# Side-chain variants of a minibinder against flagellar FliJ

The target is the flagellar protein FliJ from Roseovarius, or possibly one domain of it: MYRSEAARMQALLVDERRLRAELRQIEEVRFAARDVPDSRLQGYREIGADLTWQGWIGRSKANLHADLARVLGRKGQVSNLLRRAYGKYLAATELLQDQDRAYGQRSMKQQHDLLEELGRLKRAQETAGD

The starting design is a minibinder of 86 residues: SNGGDDDLDDALIELAKAKYKRIIPGIFRSADEAIASILRVPDANGGDGEISDAAVEGVAAVQLLALELMHKAISSYEDEVEEIRS

Predicted starting complex, target first:
């Protein structure tokens, strides 16, 4: 469960990175097209290249934004699932740490009790040798 | 100078306009088809980010080629108009 949702999140992060890079690239293409010399602006308009270009770039950007919105929505869903699964993991880890602390306290008590018993035996041996 | 000659030049220029008005959308339809083909490639490597980066580079290359072809079409149109009027 947790590992399959983590893998799904990784795939979504890859998709998000790709879509953002495509959006940056299409803006660079749009910017590169801005430097049409004045001598060519009339021909550009006369054959409809301006309207065709603007329509194409606008549709391409709109499609990328729609895809990015879908990926971001999906990330939110998976993030909520991971947060719930991680919370269960943390609770289990805290229970194991509580058991380890209790075990350690018993071990320290056992060690302390042994040292006290050895001390009593040593005092008893010294008294009897007297 | 002669009205008849100017009328013929204008008709030839309108034919050139019609030609390139058809060519420009064709360039972008071809670009869209190439981009769709790039993005359909299945993830044979299990979703490696390197494959996704390669797809972005391929799409970018198609977009820049389409821009170059558009500029070439504009230049060709202007050359044809100049030839008609020379």
């Amino acid at each position: 469960m947790y590992r399959s949702e983590a893998a799904r999140m990784q795939a979504l992060l890859v998709d998000e990175r790709r879509l953002r890079a495509e959006l940056r690239q299409i803006e660079e293409v749009r910017f590169a097209a801005r430097d049409v010399p004045d001598s060519r602006l009339q021909g550009y308009r006369e054959i409809g290249a301006d309207l065709t270009w603007q329509g194409w770039i606008g549709r391409s950007k709109a499609n990328l934004h729609a895809d990015l919105a879908r990926v971001l929505g999906r990330k939110g869903q998976v993030s909520n699932l991971l947060r719930r699964a991680y919370g269960k993991y943390l609770a289990a880890t805290e229970l194991l740490q509580d058991q380890d602390r209790a075990y350690g306290q018993r071990s320290m008590k056992q060690q302390h009790d042994l040292l006290e018993e050895l001390g009593r035996l040593k005092r008893a041996q010294e008294t009897a040798g007297d | 100078s002669n009205g008849g000659d100017d009328d013929l030049d204008d008709a030839l220029i309108e034919l050139a306009k019609a030609k390139y008005k058809r060519i420009i959308p064709g360039i972008f339809r071809s670009a869209d088809e190439a981009i769709a083909s790039i993005l359909r490639v299945p993830d044979a490597n299990g979703g490696d980010g390197e494959i996704s980066d390669a797809a972005v580079e391929g799409v970018a290359a198609v977009q820049l080629l389409a821009l170059e072809l558009m500029h070439k079409a504009i230049s060709s149109y202007e050359d044809e108009v100049e030839e008609i009027r020379s």

The site is largely helical. In the starting complex, the binder's first helix lies against the target between Glu46 and Trp56, a stretch that includes the nonpolar Ile47, Ala49 and Trp53. Its second helix shares that surface and also reaches target residues from Arg18 to Tyr44, where charged and hydrophobic side chains are mixed. Nothing here rests on measurement; all structures and effects on binding are predictions.

1. Y77V replaces a tyrosine in the binder's second helix that rests against target Gly43, Glu46 and Ile47 and hydrogen-bonds to Glu46. The predicted interaction with the target suffers greatly, and the starting design remains the running best. The variant cannot be placed reliably on the target, so its contacts are unknown. Valine has neither the reach of the ring nor a hydroxyl, and the loss of both packing and hydrogen bonding is a likely cause.

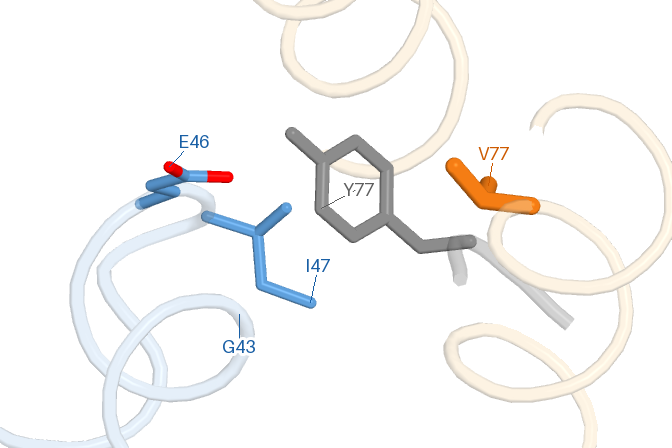
Y77V is laid onto the earlier design's pose near target Gly43, Glu46 and Ile47, with the old side chain in gray, the new one in orange and target residues in blue. These views use one predicted model apiece and draw its polar contacts as dashes; only those that persist from model to model count as bonds in the text.

2. S75D changes a second-helix serine that hydrogen-bonds to target Arg40. Given this mutation, the binder is expected to bind the target far better, and the variant becomes the running best. Asp75 forms a salt bridge with Arg40. Binder Gln63 also gains contact with target Val29, and binder Ile74 and Glu78 with target Gly43, while Glu78 stops packing against Arg40. Pairing a carboxylate with the arginine plausibly helps in this background, although the accompanying adjustments may matter too.

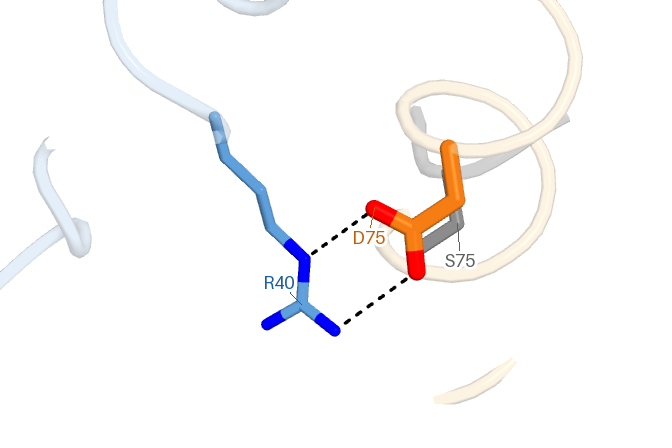
S75D is shown with target Arg40.

3. V56Y puts a large aromatic residue in place of a second-helix valine that touches target Ala21 and Glu22. Here, modelled binding gets worse, and valine is retained. The tyrosine keeps those neighbours, reaches target Gln25 and hydrogen-bonds to the backbone of Ala21. These added contacts do not explain the decline; perhaps the ring is awkward to accommodate where a compact side chain already fits.

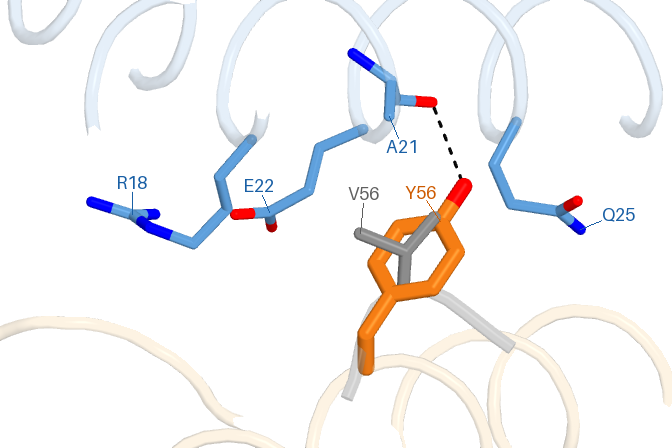
V56Y is shown with target Arg18, Ala21, Glu22 and Gln25.

4. I74V shortens a second-helix isoleucine that lies against target Arg40, Gly43, Tyr44 and Ala49. The mutation is predicted to make the binder more potent at binding the target, and it is carried forward. Val74 contacts target Gly43, Tyr44 and Ile47. Nearby, binder His71 leaves target Arg40 to pack against Tyr44 and hydrogen-bond to it, binder Glu78 forms a salt bridge with Arg40, and binder Tyr77 and Glu78 lose contact with Gly43. The smaller side chain may let this part of the helix settle more favourably around Tyr44.

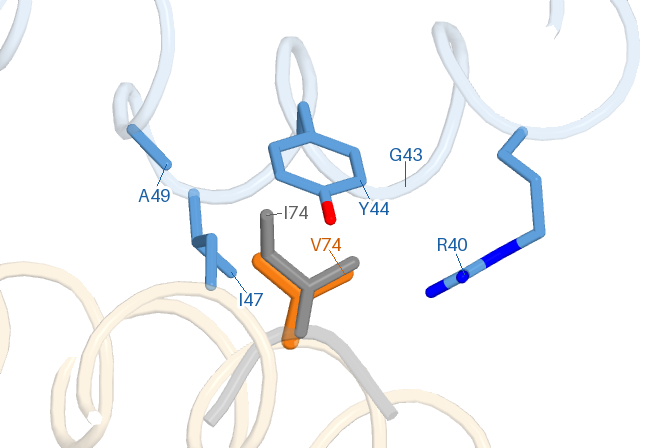
I74V is shown among target Arg40, Gly43, Tyr44, Ile47 and Ala49.

5. Consider P42A, which replaces a first-helix proline that has no persistent contact with the target. Relative to the running best, computed affinity is raised, and the mutation joins S75D and I74V. Ala42 has no persistent contact either, but a salt bridge appears between binder Asp53 and target Arg17. The benefit is probably indirect: alanine supplies the backbone amide hydrogen that proline lacks and may allow a more regular helix.

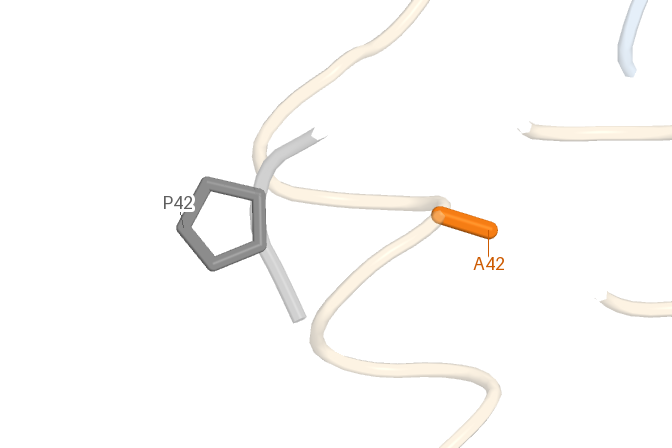
P42A is shown with the old binder laid onto the new pose and no target residue near enough to draw.

6. D75S returns binder position 75 to serine, removing the aspartate paired with target Arg40. The modelled complex is likely about as tight as with the running best, which keeps Asp75. The serine only grazes Arg40. Given the large effect of the opposite mutation earlier, the value of this salt bridge appears to depend on its surroundings. Contacts acquired with I74V and P42A may now make it dispensable.

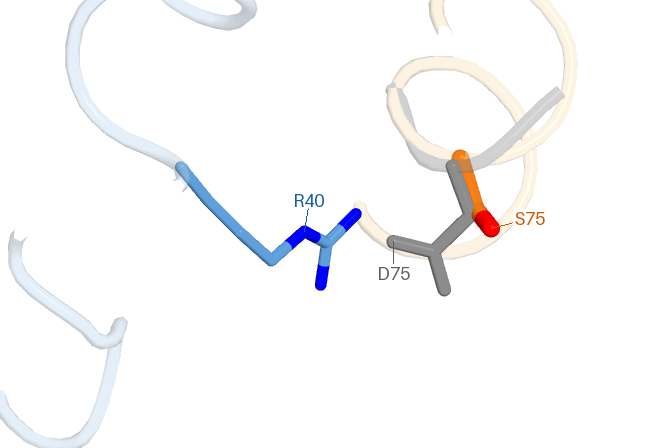
D75S is shown beside target Arg40.

7. Y20F removes the hydroxyl from a first-helix tyrosine that leans on target Ile47. The predicted interaction is essentially unaffected, and Tyr20 stays. Phe20 still meets Ile47, while binder Val56 picks up contact with target Glu22. The ring common to both residues seems sufficient for this hydrophobic contact.

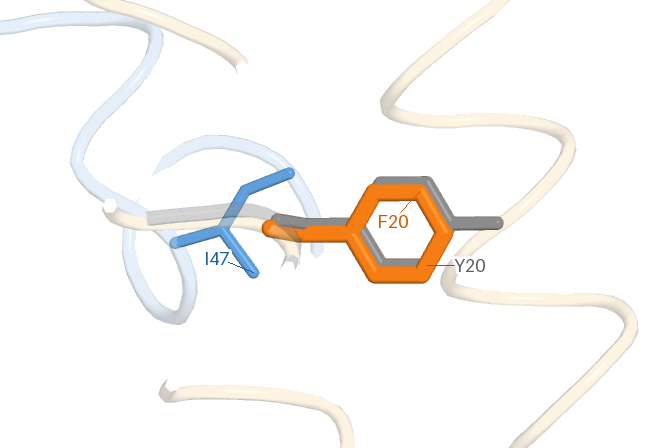
Y20F is shown next to target Ile47.

8. K17R exchanges a first-helix lysine, which lies against target Glu46, for another basic residue. With this mutation the binder is expected to bind much as before, so the running best is unchanged. The new arginine forms a salt bridge with Glu46. Lysine already offers a positive charge there, which may leave little to gain from closer pairing.

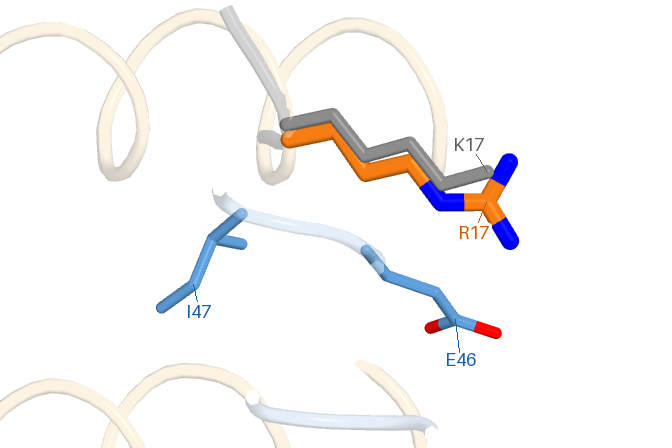
K17R is shown with target Glu46 and Ile47.

9. S52A alters a second-helix serine in only glancing contact with target Val14 and Arg18. In this case computed binding stays about where it was, and the mutation is not kept. Ala52 packs against Arg18, but a methyl group probably buries too little surface to matter.

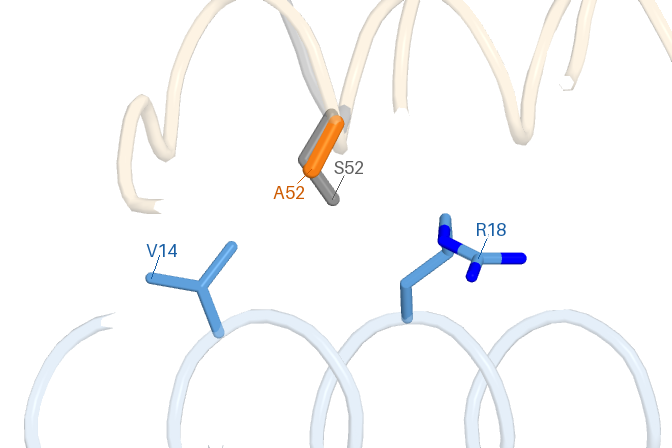
S52A is shown near target Val14 and Arg18.

10. G47D adds an acidic side chain to a binder loop glycine that brushes target Gln10, Ala11 and Val14. The prediction leaves the binder about as potent at binding as the running best, and glycine remains. Asp47 rests against Ala11 without gaining a charged partner, which suggests a tolerant position at the rim of the site.

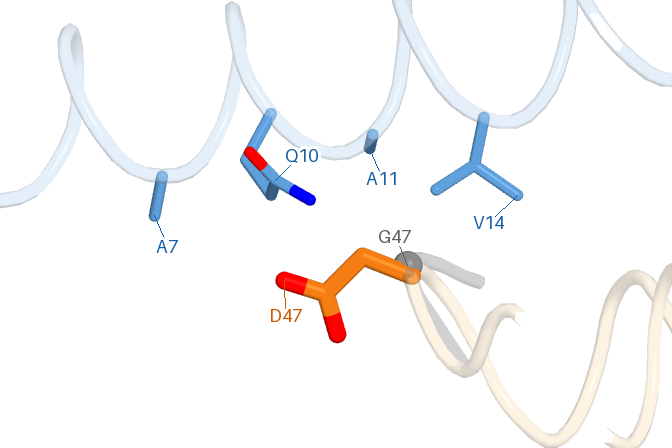
G47D is shown with target Ala7, Gln10, Ala11 and Val14.

11. Consider F28L, at a first-helix phenylalanine that sits against target Thr52, Trp53 and Trp56. Predicted affinity is neither appreciably raised nor lowered, and Phe28 is retained. Leucine reaches the same target residues. This tryptophan-rich patch apparently accepts aliphatic bulk about as readily as an aromatic ring.

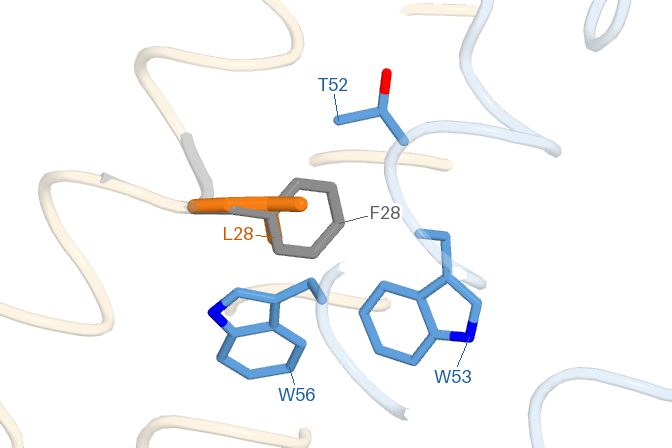
F28L is shown against target Thr52, Trp53 and Trp56.

12. G49L introduces a hydrophobic side chain at a second-helix glycine that scarcely reaches target Val14. The complex bearing this mutation is predicted to be about as tight as with the running best, which keeps Gly49. Leu49 packs against target Val14 and Arg17. As with the nearby mutations at binder positions 47 and 52, extra contact at this end of the site seems to add little.

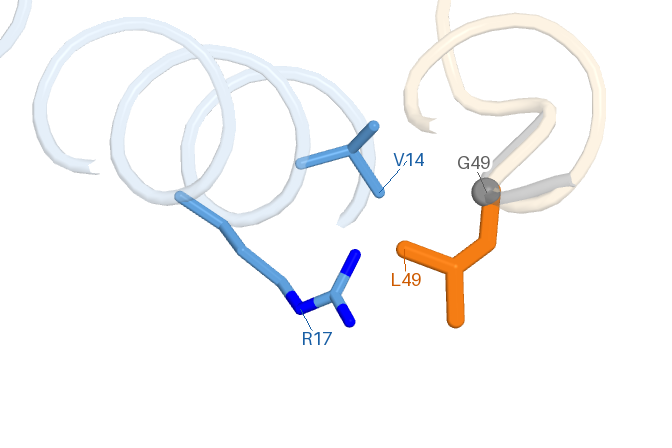
G49L is shown with target Val14 and Arg17.

13. D53Q neutralises the second-helix aspartate that forms a salt bridge with target Arg17. The modelled interaction is largely unaffected, and Asp53 stays. Glutamine makes no lasting contact with the target. The lost bridge may be worth little because water competes for both charges, and it is therefore unlikely to account by itself for the benefit of P42A.

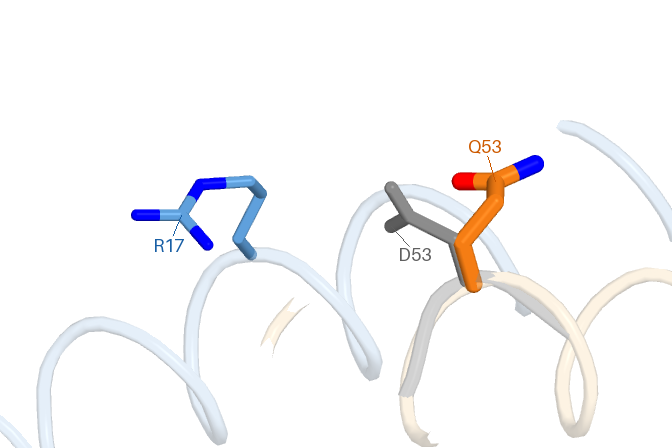
D53Q is shown beside target Arg17.

14. Q63I places a branched hydrophobic residue at a second-helix glutamine nestled against target Ile26, Val29 and Trp56. Given this mutation, the binder is predicted to bind far worse, and Gln63 is retained. Ile63 touches Val29 and Trp56 but not Ile26, and the binder shifts on the target. Binder Leu39 loses target Arg18, binder Leu67 loses target Ala32, and the bridge from binder Asp53 to target Arg17 breaks, while binder Met70 gains target Tyr44. Isoleucine branches close to the backbone and probably cannot reproduce the fit of the longer, more flexible glutamine, despite the nonpolar surroundings.

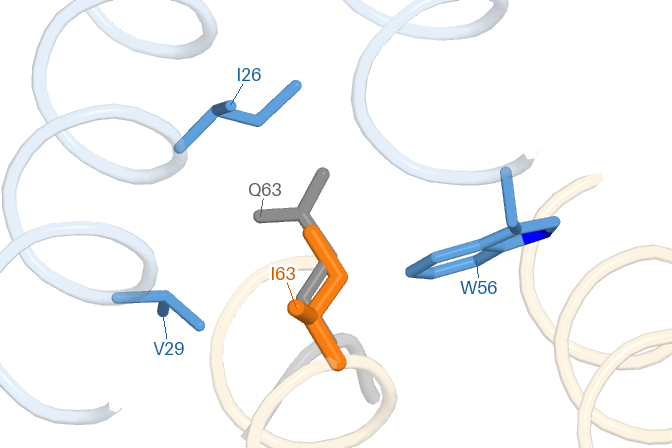
Q63I is shown among target Ile26, Val29 and Trp56.

15. E83A trims a second-helix glutamate that does not consistently touch the target. Computed binding stays roughly where it was, and the running best stands. Alanine likewise finds no regular partner, as expected for a position outside the interface.

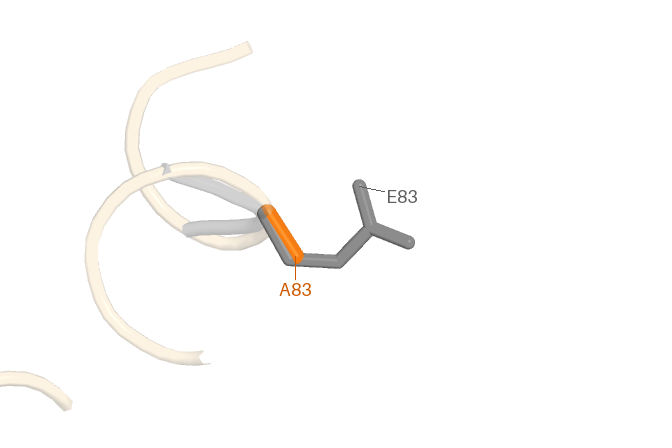
E83A is shown with no target residue close enough to draw.

16. F28M substitutes a flexible, sulfur-containing side chain for the first-helix phenylalanine that contacts target Thr52, Trp53 and Trp56. The mutation is expected to leave the binder about equally potent at binding, and it is not carried forward. Met28 keeps the tryptophans but loses Thr52, while binder Ala31 and Ala66 come into contact with Trp56. Together with F28L, this suggests that hydrophobic bulk of several shapes serves here.

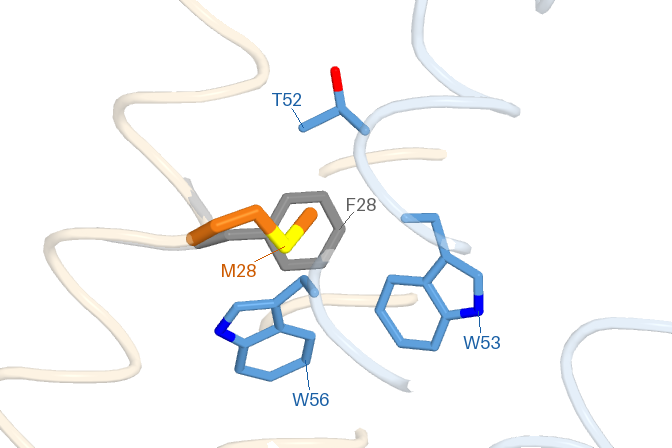
F28M is shown against target Thr52, Trp53 and Trp56.

The best design overall carries P42A, I74V and S75D. It is predicted to bind far better than the starting design, and its interface is modelled with confidence.

Its sequence is: SNGGDDDLDDALIELAKAKYKRIIPGIFRSADEAIASILRVADANGGDGEISDAAVEGVAAVQLLALELMHKAVDSYEDEVEEIRS

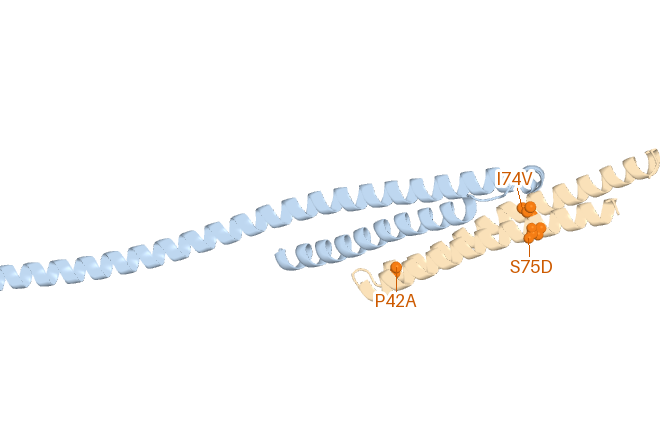
The whole final complex is shown with the target in pale blue, the binder in pale orange and the side chains changed by P42A, I74V and S75D as orange spheres.

The predictions favour a binder that covers the target's nonpolar surface with both helices, with the clearest demands at binder positions 77 and 63. Position 77 suits a tyrosine, which packs against target Ile47 and hydrogen-bonds to Glu46. Position 63 suits a glutamine, which reaches target Ile26, Val29 and Trp56. Valine at the former and isoleucine at the latter are the substitutions most to be avoided. The first helix is more permissive, accepting tyrosine or phenylalanine at position 20 against target Ile47, and phenylalanine, leucine or methionine at position 28 against the target's tryptophans.

Elsewhere on the binder, the predictions prefer valine to isoleucine at position 74, beside target Tyr44, and to tyrosine at position 56, beside target Ala21. They also prefer alanine to proline at helical position 42. Aspartate at position 75, opposite target Arg40, is worth keeping, although its advantage depends on the rest of the design. Extra packing or charge pairing near target Ala11, Val14, Arg17 and Arg18 brings little predicted return.